# Swaps at the interface between a nanobody and uS17c

The target is small ribosomal subunit protein uS17c from Ochrophyta.

Target sequence: MAKKQRIGVVVSDKAEKTVTVAIKIRYQHPKYLKTLTKIKKYLVHDENSSSKIGDIILIEETAPISKRKYWKIKEIISIYQELK

Starting nanobody, numbered sequentially along its chain: QVQLVESGGGSVQAGGSLRLSCAASGYTAGIQEMGWFRQAPGKEREGVAALIVLDGTPYYADSVKGRFTVSLDNAKNTVYLQMNSLKPEDTALYYCAAENLVLDSDYKAHLIDYWGQGTQVTVSA

Predicted structure:
């Protein structure tokens, strides 16, 4: 069974070994039978404190590290770079 | 900012095939989905096909299932639409679209849609 993975953007990096990552979530709403989209924030374990606000990262589901932390960084896809 | 450039449109007789391409450039790492929409004169724009970038899962409108195939070349950041068994009702301006997850200046995440200029597909009887 493959662990769930998501691509998200780091929106906060102020906590030790933890970043807050925003991801897109799809919902199937039973009453409307439609796919709905929402952005949700997760606490993501960053053991080496390697990611910064604006980074695009691949996260992976893991055994709970704490009550609200059950994701870890799998890969930093893109470091945040100023454009324009 | 993401730039999308479509190509591959043209004229073909009914029963024929065309392959559309859409190359994405710029800040592409946050793209969540890519897909194709179309709009015929006097009609509303409709979704044709899309895929989830992370795992390649495709979605199709009922009107094109079995005839169209969407695919992605991650190395080239290019999405394709293979259109087979074309019908006159497939005539439309076809748009590439990308849904990108971006961070604004207030550090809030947003899903932003980017659109190409469109490429014309004309299917004659």
């Amino acid at each position: 069974m493959a662990k769930k993975q998501r691509i998200g953007v780091v929106v906060s990096d102020k906590a030790e070994k933890t970043v807050t990552v925003a991801i897109k979530i799809r919902y199937q709403h039973p009453k409307y039978l439609k796919t709905l989209t929402k952005i949700k924030k997760y606490l993501v374990h960053d053991e080496n404190s390697s990611s910064k606000i604006g980074d695009i990262i691949l996260i992976e589901e893991t055994a709970p590290i704490s009550k609200r932390k059950y994701w870890k960084i799998k890969e930093i896809i893109s470091i945040y770079q100023e454009l324009k | 900012q993401v730039q999308l450039v479509e190509s591959g449109g043209g004229s073909v007789q009914a029963g024929g095939s065309l392959r559309l391409s859409c190359a994405a450039s710029g800040y592409t790492a946050g793209i969540q989905e890519m897909g194709w929409f179309r709009q015929a004169p006097g009609k509303e724009r409709e979704g044709v096909a899309a895929l989830i970038v992370l795992d390649g899962t495709p979605y199709y409108a009922d009107s094109v299932k079995g005839r169209f195939t969407v695919s992605l070349d991650n190395a080239k950041n290019t999405v394709y639409l293979q259109m087979n068994s074309l019908k006159p009702e497939d005539t439309a301006l076809y748009y590439c679209a990308a849904e990108n997850l971006v961070l604004d200046s207030d550090y809030k995440a947003h899903l932003i849609d980017y659109w190409g200029q469109g490429t014309q597909v004309t299917v004659s009887a």

All structures and binding outcomes described here are computed predictions, not measurements.

## The CDR loops and the target's strands

Trial 1. What does Tyr27Arg + Gln32Phe + Tyr59Arg do to the starting nanobody?

Prediction: The swaps are predicted to weaken binding, so the starting design remains the current lead. In it, binder Tyr27, Gln32 and Tyr59 rest against target Leu83, Lys24 and Arg26, respectively. The variant cannot be placed reliably on the target, leaving its contacts unknown. An arginine near target Arg26 might be repelled, but no swap is tested alone.

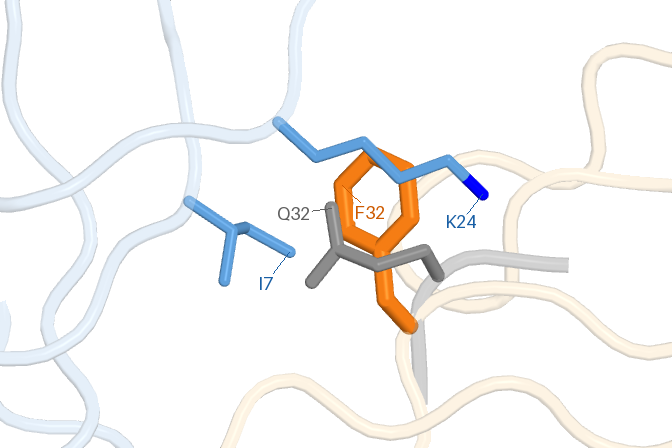
Gln32Phe near target Ile7 and Lys24, with the old side chain in gray, the new one in orange and target residues in blue. Dashes in these pictures mark polar contacts in a single prediction; the description keeps to bonds found in a majority of the models.

Trial 2. How does the complex respond to Ala29Pro + Leu103Trp?

Prediction: This pair is predicted to destabilize the complex and is dropped. In the current lead, binder Ala29 meets target Ile56, while binder Leu103 in CDR3 lies against target Val9 and Val11. Both replacements are largely nonpolar, like those partners, and without a dependable model of the variant the contacts do not explain the loss.

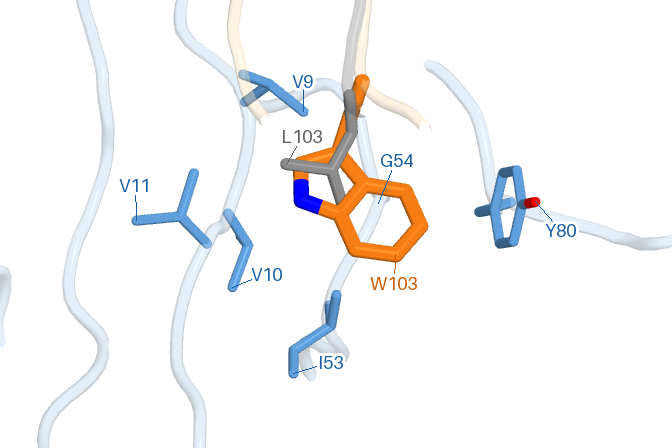
Leu103Trp with target Val9, Val11, Ile53 and Tyr80.

Trial 3. What follows from Leu54Lys + Leu111Ile?

Prediction: Binding is predicted to weaken, and the current lead stays. Binder Leu54 in CDR2 lies along target Gln5, Arg6 and Ile7, and binder Leu111 meets target Lys24 and Ile39. The new contacts are uncertain. Lysine would bring a positive charge close to target Arg6 in place of a compact nonpolar group, which is one possible cost.

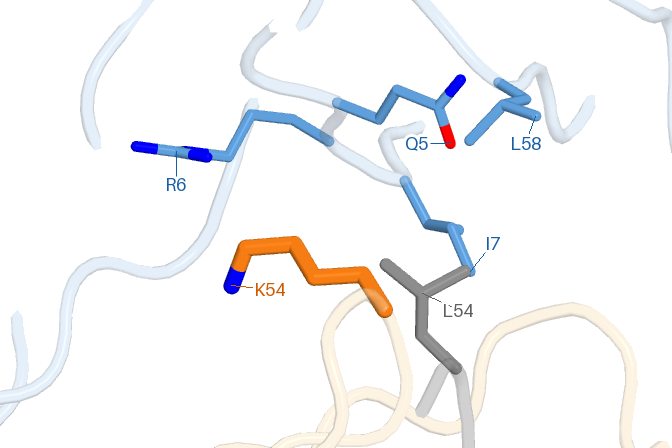
Leu54Lys beside target Gln5, Arg6, Ile7 and Leu58.

Trial 4. How does Leu103Trp + Lys108Thr compare with the current lead?

Prediction: It is predicted to weaken binding and is set aside. Binder Lys108 has no lasting target contact to lose, whereas binder Leu103 sits on target Val9 and Val11. No trustworthy bound arrangement emerges. Tryptophan at 103 has now appeared in two unfavorable pairs, suggesting that it fits poorly in these sequences, although its companions could also contribute.

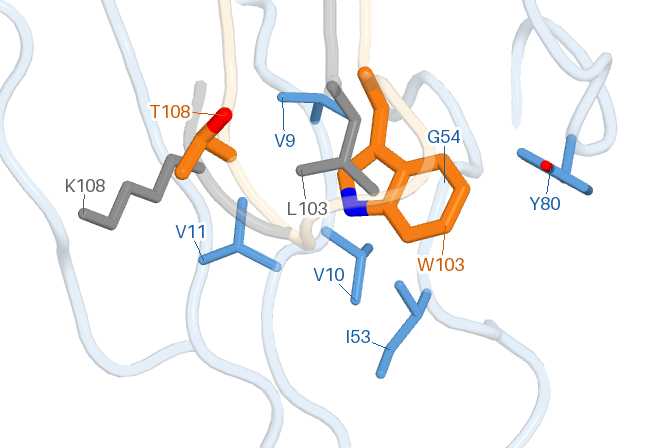
Leu103Trp + Lys108Thr, shown with target Val9, Val11, Ile53 and Tyr80.

Trial 5. What is the effect of Tyr27Trp + Leu54Trp + Tyr59His?

Prediction: Together they are predicted to destabilize the complex, so none is kept. Beforehand, binder Tyr27 touches target Leu83, binder Leu54 follows the target strand from Gln5 to Ile7, and binder Tyr59 meets target Arg26. Where the new rings settle is unresolved. Tryptophan may be too bulky for the leucine's place, but any of the swaps could be responsible.

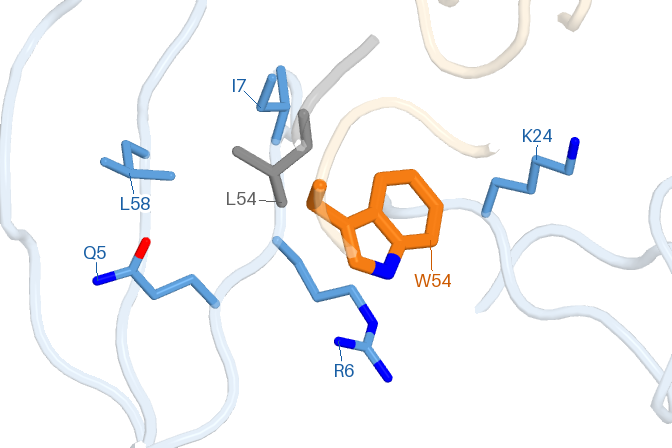
Leu54Trp among target Gln5, Arg6, Ile7, Lys24 and Leu58.

## CDR1 beside target Ile56

Trial 6. What happens with Gly30Glu + His110Ser?

Prediction: These swaps are predicted to weaken binding and are discarded. Binder Gly30 only grazes target Ile56, as binder His110 does target Ile39, and the variant has no reliable placement. Such faint contacts explain little. Glutamate may be unwelcome beside a nonpolar side chain, or CDR1 may need the backbone freedom of glycine.

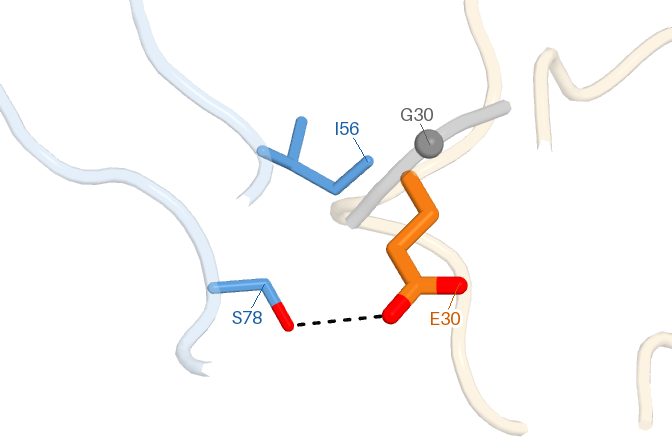
Gly30Glu next to target Ile56 and Ser78.

Trial 7. Does Ala29Pro + Ile52Asp alter predicted binding?

Prediction: Binding is predicted to stay about the same, and the current lead is retained. Binder Ala29 touches only target Ile56, while Pro29 also reaches target Ile77 and Ser78. Binder Ile52 brushes target Arg26, and Asp52 has no steady partner. The wider contact at position 29 brings no net benefit in this pair.

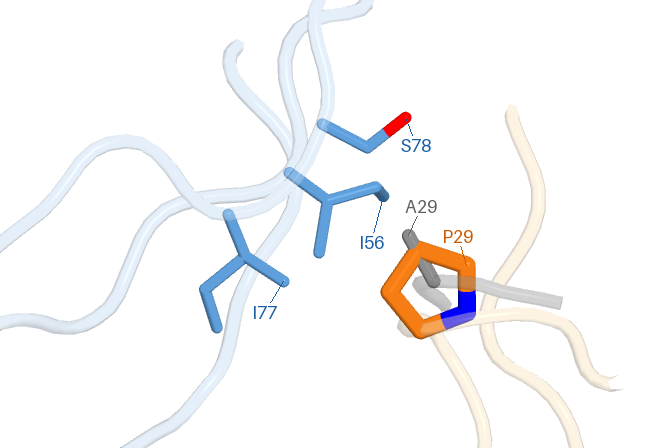
Ala29Pro with target Ile56, Ile77 and Ser78.

## Around target Lys24

Trial 8. How does the nanobody fare with Gln32Trp + Leu111Gln?

Prediction: The pair is predicted to destabilize the complex and is not adopted. Binder Gln32 and Leu111 both lean on target Lys24, and the leucine also meets target Ile39. Neither replacement can be positioned with confidence. Lysine has a long hydrocarbon stem that suits nonpolar neighbors, so glutamine at 111 may cover it poorly, while tryptophan at 32 may crowd it.

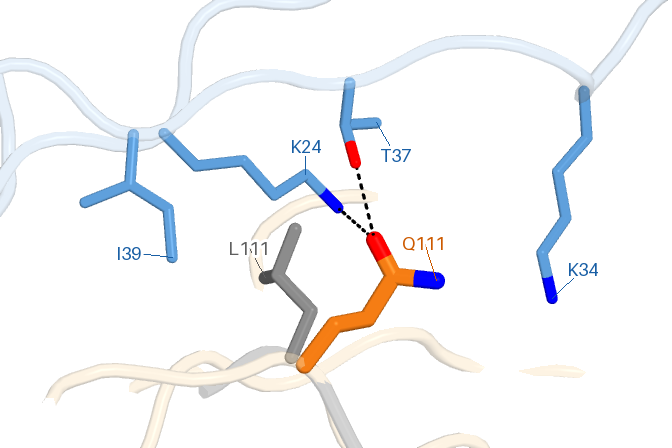
Leu111Gln near target Lys24, Lys34, Thr37 and Ile39.

Trial 9. What comes of Gly30Leu + Glu99Gln?

Prediction: Weaker binding is predicted, leaving the current lead in place. Binder Glu99 lies against target Lys24 and forms a salt bridge with it, and binder Gly30 skims target Ile56. The variant's geometry is uncertain, but neutral glutamine cannot preserve a charge pair. That is a plausible cost, though it cannot be separated from the loss of glycine.

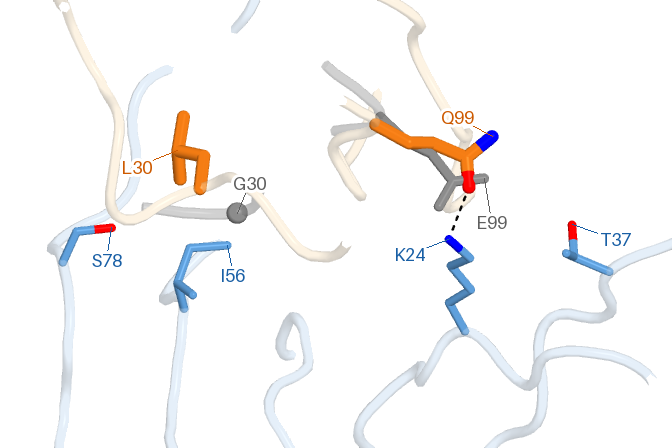
Gly30Leu + Glu99Gln with target Lys24, Thr37, Ile56 and Ser78.

## The nonpolar contacts of CDR2 and CDR3

Trial 10. What does Leu54Thr + Tyr107Trp do to the complex?

Prediction: It is predicted to destabilize the complex, and both swaps are dropped. In the current lead, binder Leu54 covers target Gln5, Arg6 and Ile7, and binder Tyr107 rests on target Ile53. No dependable model shows the new contacts. Threonine is shorter and more polar than leucine and may cover the strand less well, while the larger ring at 107 could add strain.

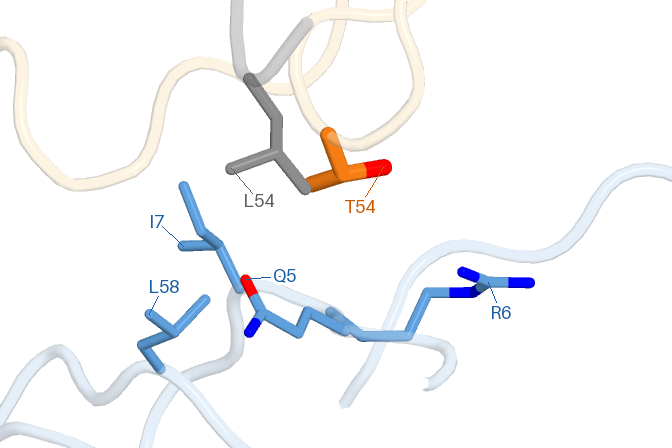
Leu54Thr alongside target Gln5, Arg6, Ile7 and Leu58.

Trial 11. How do the smaller side chains of Leu54Ser + Ala109Gly perform?

Prediction: They are predicted to weaken binding and are not kept. The swaps trim nonpolar groups that touch the target, at Gln5 through Ile7 for binder Leu54 and at Ile39 for binder Ala109. The resulting arrangement is unclear. Charged, bulky and small polar replacements at 54 have all accompanied losses, suggesting that leucine's size and nonpolar character both matter, although it is never changed alone.

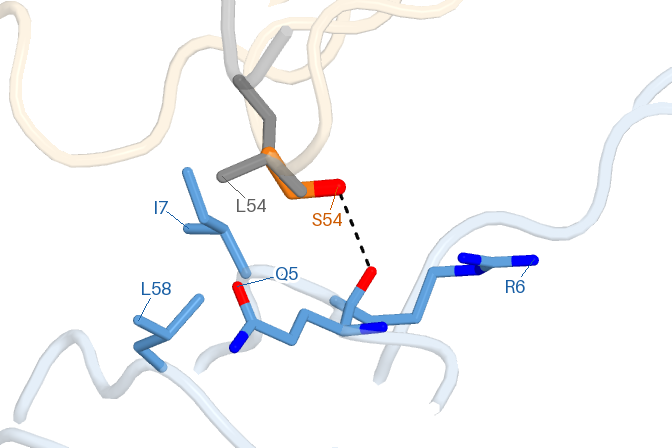
Leu54Ser with target Gln5, Arg6, Ile7 and Leu58.

Trial 12. What is the outcome of Ala29Arg + Leu103Met + Tyr107Arg?

Prediction: This combination is predicted to destabilize the complex, so the current lead stands. Binder Ala29 meets target Ile56, binder Leu103 meets target Val9 and Val11, and binder Tyr107 meets target Ile53. The variant yields no convincing bound structure. All of those partners are nonpolar, so they probably offer little to the charged arginines.

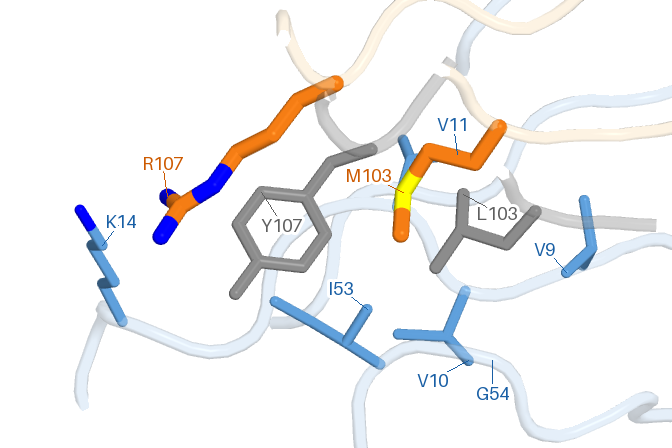
Leu103Met + Tyr107Arg near target Val9, Val11, Lys14 and Ile53.

Trial 13. Where does Ile52Val + Leu111Ile leave the design?

Prediction: Predicted stability is essentially unchanged, and neither swap is carried forward. Binder Ile111 keeps leucine's contacts with target Lys24 and Ile39, while binder Val52 loses a faint touch on target Arg26. Elsewhere, binder Leu103 gains target Ile53, and binder Glu99 loses its close packing against target Lys24 but not its salt bridge. The apparent tolerance of isoleucine at 111 adds to the suspicion about Leu54Lys in trial 3.

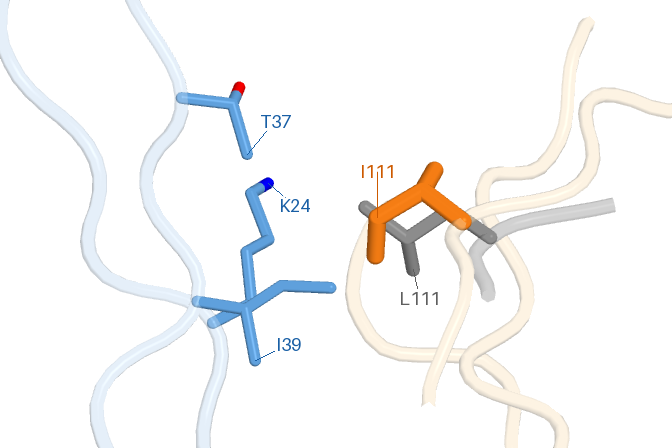
Leu111Ile beside target Lys24, Thr37 and Ile39.

## The rim of the interface

Trial 14. How does Gly30Tyr + Tyr59Ala affect the nanobody?

Prediction: The swaps are predicted to weaken binding and are left behind. Binder Gly30 has only a glancing contact with target Ile56, and binder Tyr59 lies against target Arg26. The new contacts cannot be established. Glutamate, leucine and tyrosine at 30 have each been part of a loss, which hints at a need for glycine's small size or flexibility without isolating it.

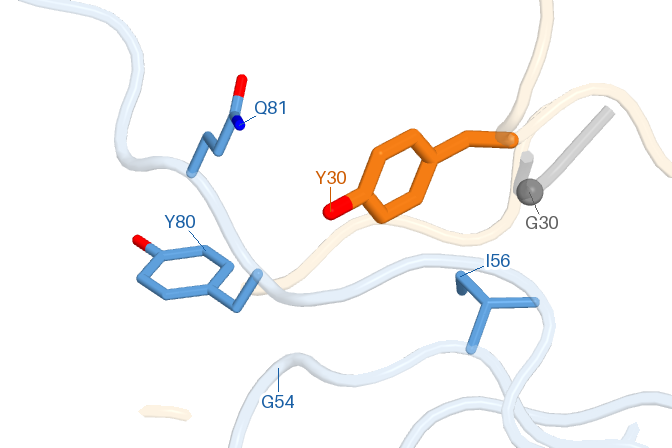
Gly30Tyr with target Gly54, Ile56, Tyr80 and Gln81.

Trial 15. What results from Ala29Pro + Asp113Trp?

Prediction: The pair is predicted to strengthen binding, and this design becomes the current lead. Binder Pro29 keeps alanine's contact with target Ile56 and adds target Ser78. Binder position 113 has no persistent target contact as either aspartate or tryptophan. Proline may stiffen CDR1, but it brings no net gain in trials 2 and 7, so the contacts alone do not explain the result. An indirect effect on CDR3 is possible.

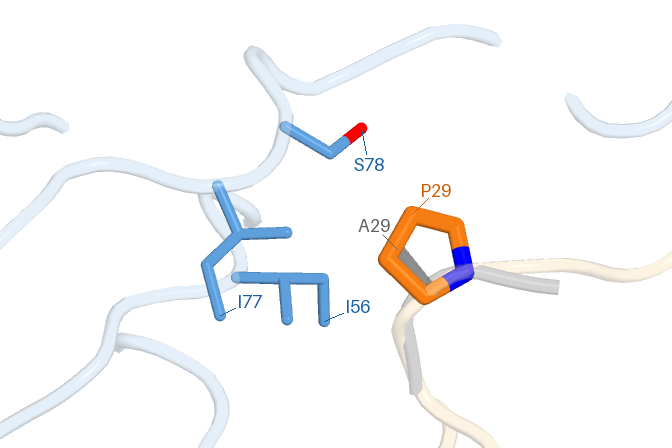
Ala29Pro near target Ile56, Ile77 and Ser78.

## CDR3 at the target's valines, CDR2 at its arginines

Trial 16. With Pro29 and Trp113 in the binder, what does Leu101Gly + Leu103Met do?

Prediction: It is predicted to weaken binding greatly and is rejected. In the current lead, binder Leu101 nestles against target Gly8, Val9 and Ile39, and binder Leu103 touches target Val11. The variant cannot be reliably positioned. Glycine removes the whole side chain at 101, which could leave a nonpolar gap and loosen CDR3. Methionine at 103, also present in trial 12, may share the cost.

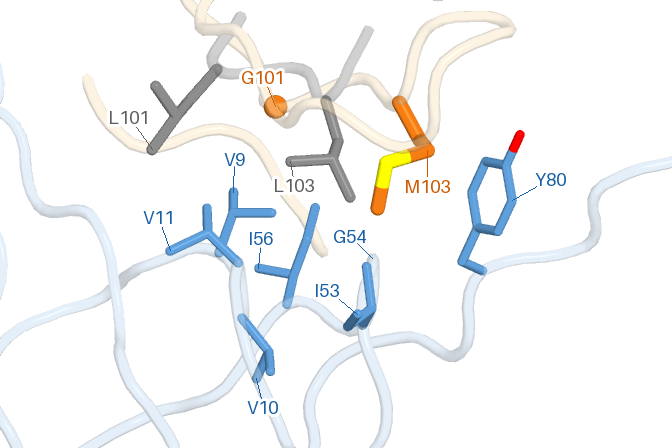
Leu101Gly + Leu103Met with target Val9, Val11, Ile53 and Ile56.

Trial 17. How does the complex take Ala50Val + Tyr59Gly?

Prediction: Its stability is predicted to remain much the same, so the current lead is kept. Binder Ala50 lightly touches target Arg26 and binder Tyr59 rests on it, but neither replacement holds a steady target contact. Binder Glu33 also loses its packing against that arginine. Close packing around target Arg26 therefore seems dispensable in this design.

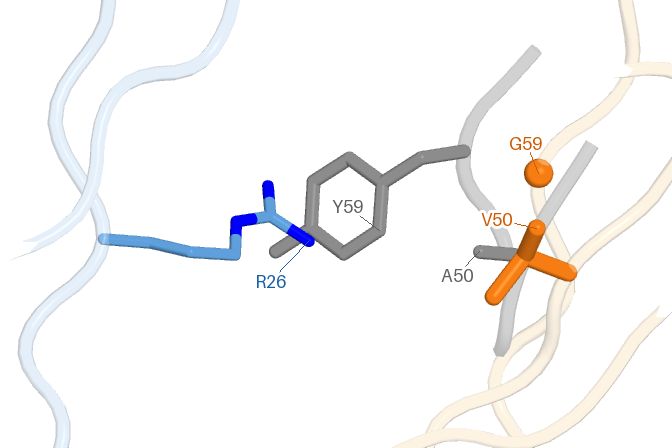
Ala50Val + Tyr59Gly around target Arg26.

Trial 18. What is expected of Leu103Trp + Ser105Pro + Ile112Thr?

Prediction: These swaps are predicted to stabilize the complex, and all three enter the current lead. Where binder Leu103 touches only target Val11, Trp103 spreads across target Val9, Val11, Ile53, Gly54 and Tyr80. Binder Pro105 just reaches target Tyr80, where serine has no steady contact, and binder position 112 has none before or after. Meanwhile, binder Leu101 and Ala109 lose target Ile39, and binder Tyr107 loses target Ile53.

A broad aromatic ring plausibly suits this largely nonpolar patch. Yet the same swap accompanies losses in trials 2 and 4, so any benefit seems to depend on the surrounding sequence, perhaps through the shape of CDR3.

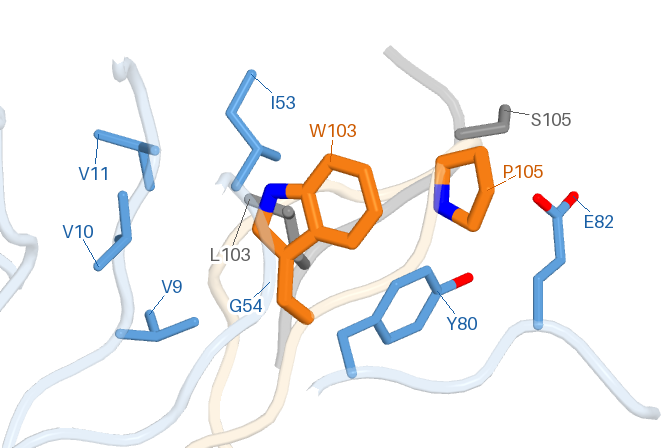
Leu103Trp + Ser105Pro with target Val9, Val11, Ile53, Gly54 and Tyr80.

Trial 19. What happens when the current lead receives Met34Val + Ile52Asp?

Prediction: Binding is predicted to strengthen, and both swaps are kept. Binder position 34 makes no lasting target contact before or after. Binder Ile52 has none either, whereas Asp52 grazes target Arg6. Attraction between those opposite charges may help, and valine may adjust the nanobody's internal packing. The contacts offer only a thin explanation, especially as Ile52Asp is part of a neutral pair in trial 7.

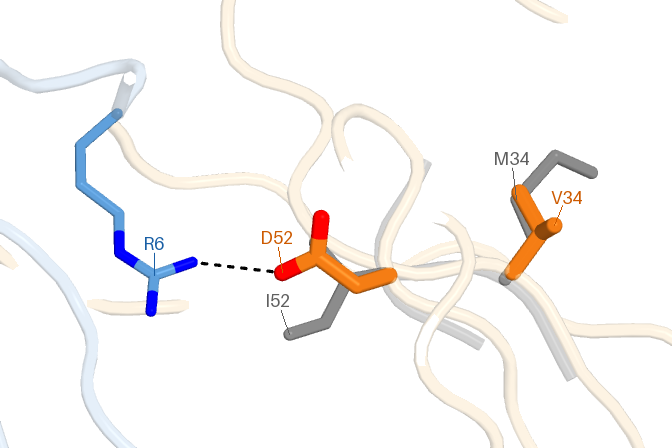
Met34Val + Ile52Asp, shown with target Arg6.

## The whole interface

The best design overall comes from trial 19 and carries Ala29Pro + Met34Val + Ile52Asp + Leu103Trp + Ser105Pro + Ile112Thr + Asp113Trp. Together these swaps are predicted to strengthen binding greatly over the start, with moderate confidence in the modelled interface.

Final nanobody: QVQLVESGGGSVQAGGSLRLSCAASGYTPGIQEVGWFRQAPGKEREGVAALDVLDGTPYYADSVKGRFTVSLDNAKNTVYLQMNSLKPEDTALYYCAAENLVWDPDYKAHLTWYWGQGTQVTVSA

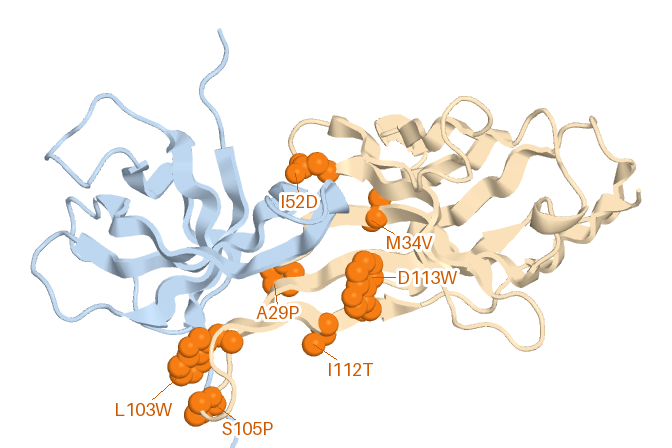
The whole final complex, with the target in pale blue, the binder in pale orange and side chains that differ from the start as orange spheres.

The predictions favor a binder that covers the target's strands with nonpolar side chains. Binder Leu54 lies over target Gln5, Arg6, Ile7 and Leu58, and binder Leu101 meets target Gly8, Val9 and, once again, Ile39. A compact proline at binder position 29 fits against target Ile56 and Ser78. Binder Trp103 covers target Val9, Ile53, Gly54 and Tyr80, but is favored only in designs that also carry Pro105, Thr112 and Trp113.

They also favor acidic partners for the target's basic residues. Binder Glu33 forms salt bridges with target Lys24 and Arg26, and binder Glu99 pairs with target Lys24. That lysine is flanked by binder Leu111, where isoleucine also appears acceptable, and by binder Gln32, which hydrogen bonds to the backbone of target Ile7. The ring of binder Tyr59 appears less important.

The binder changes that the predictions disfavor are replacing Leu54 or Gly30, removing the side chain of Leu101, neutralizing Glu99, putting a large aromatic ring at 32 or glutamine at 111, and bringing positive charge next to the target's arginines or nonpolar patches. Each of these preferences is inferred from swaps made in combination.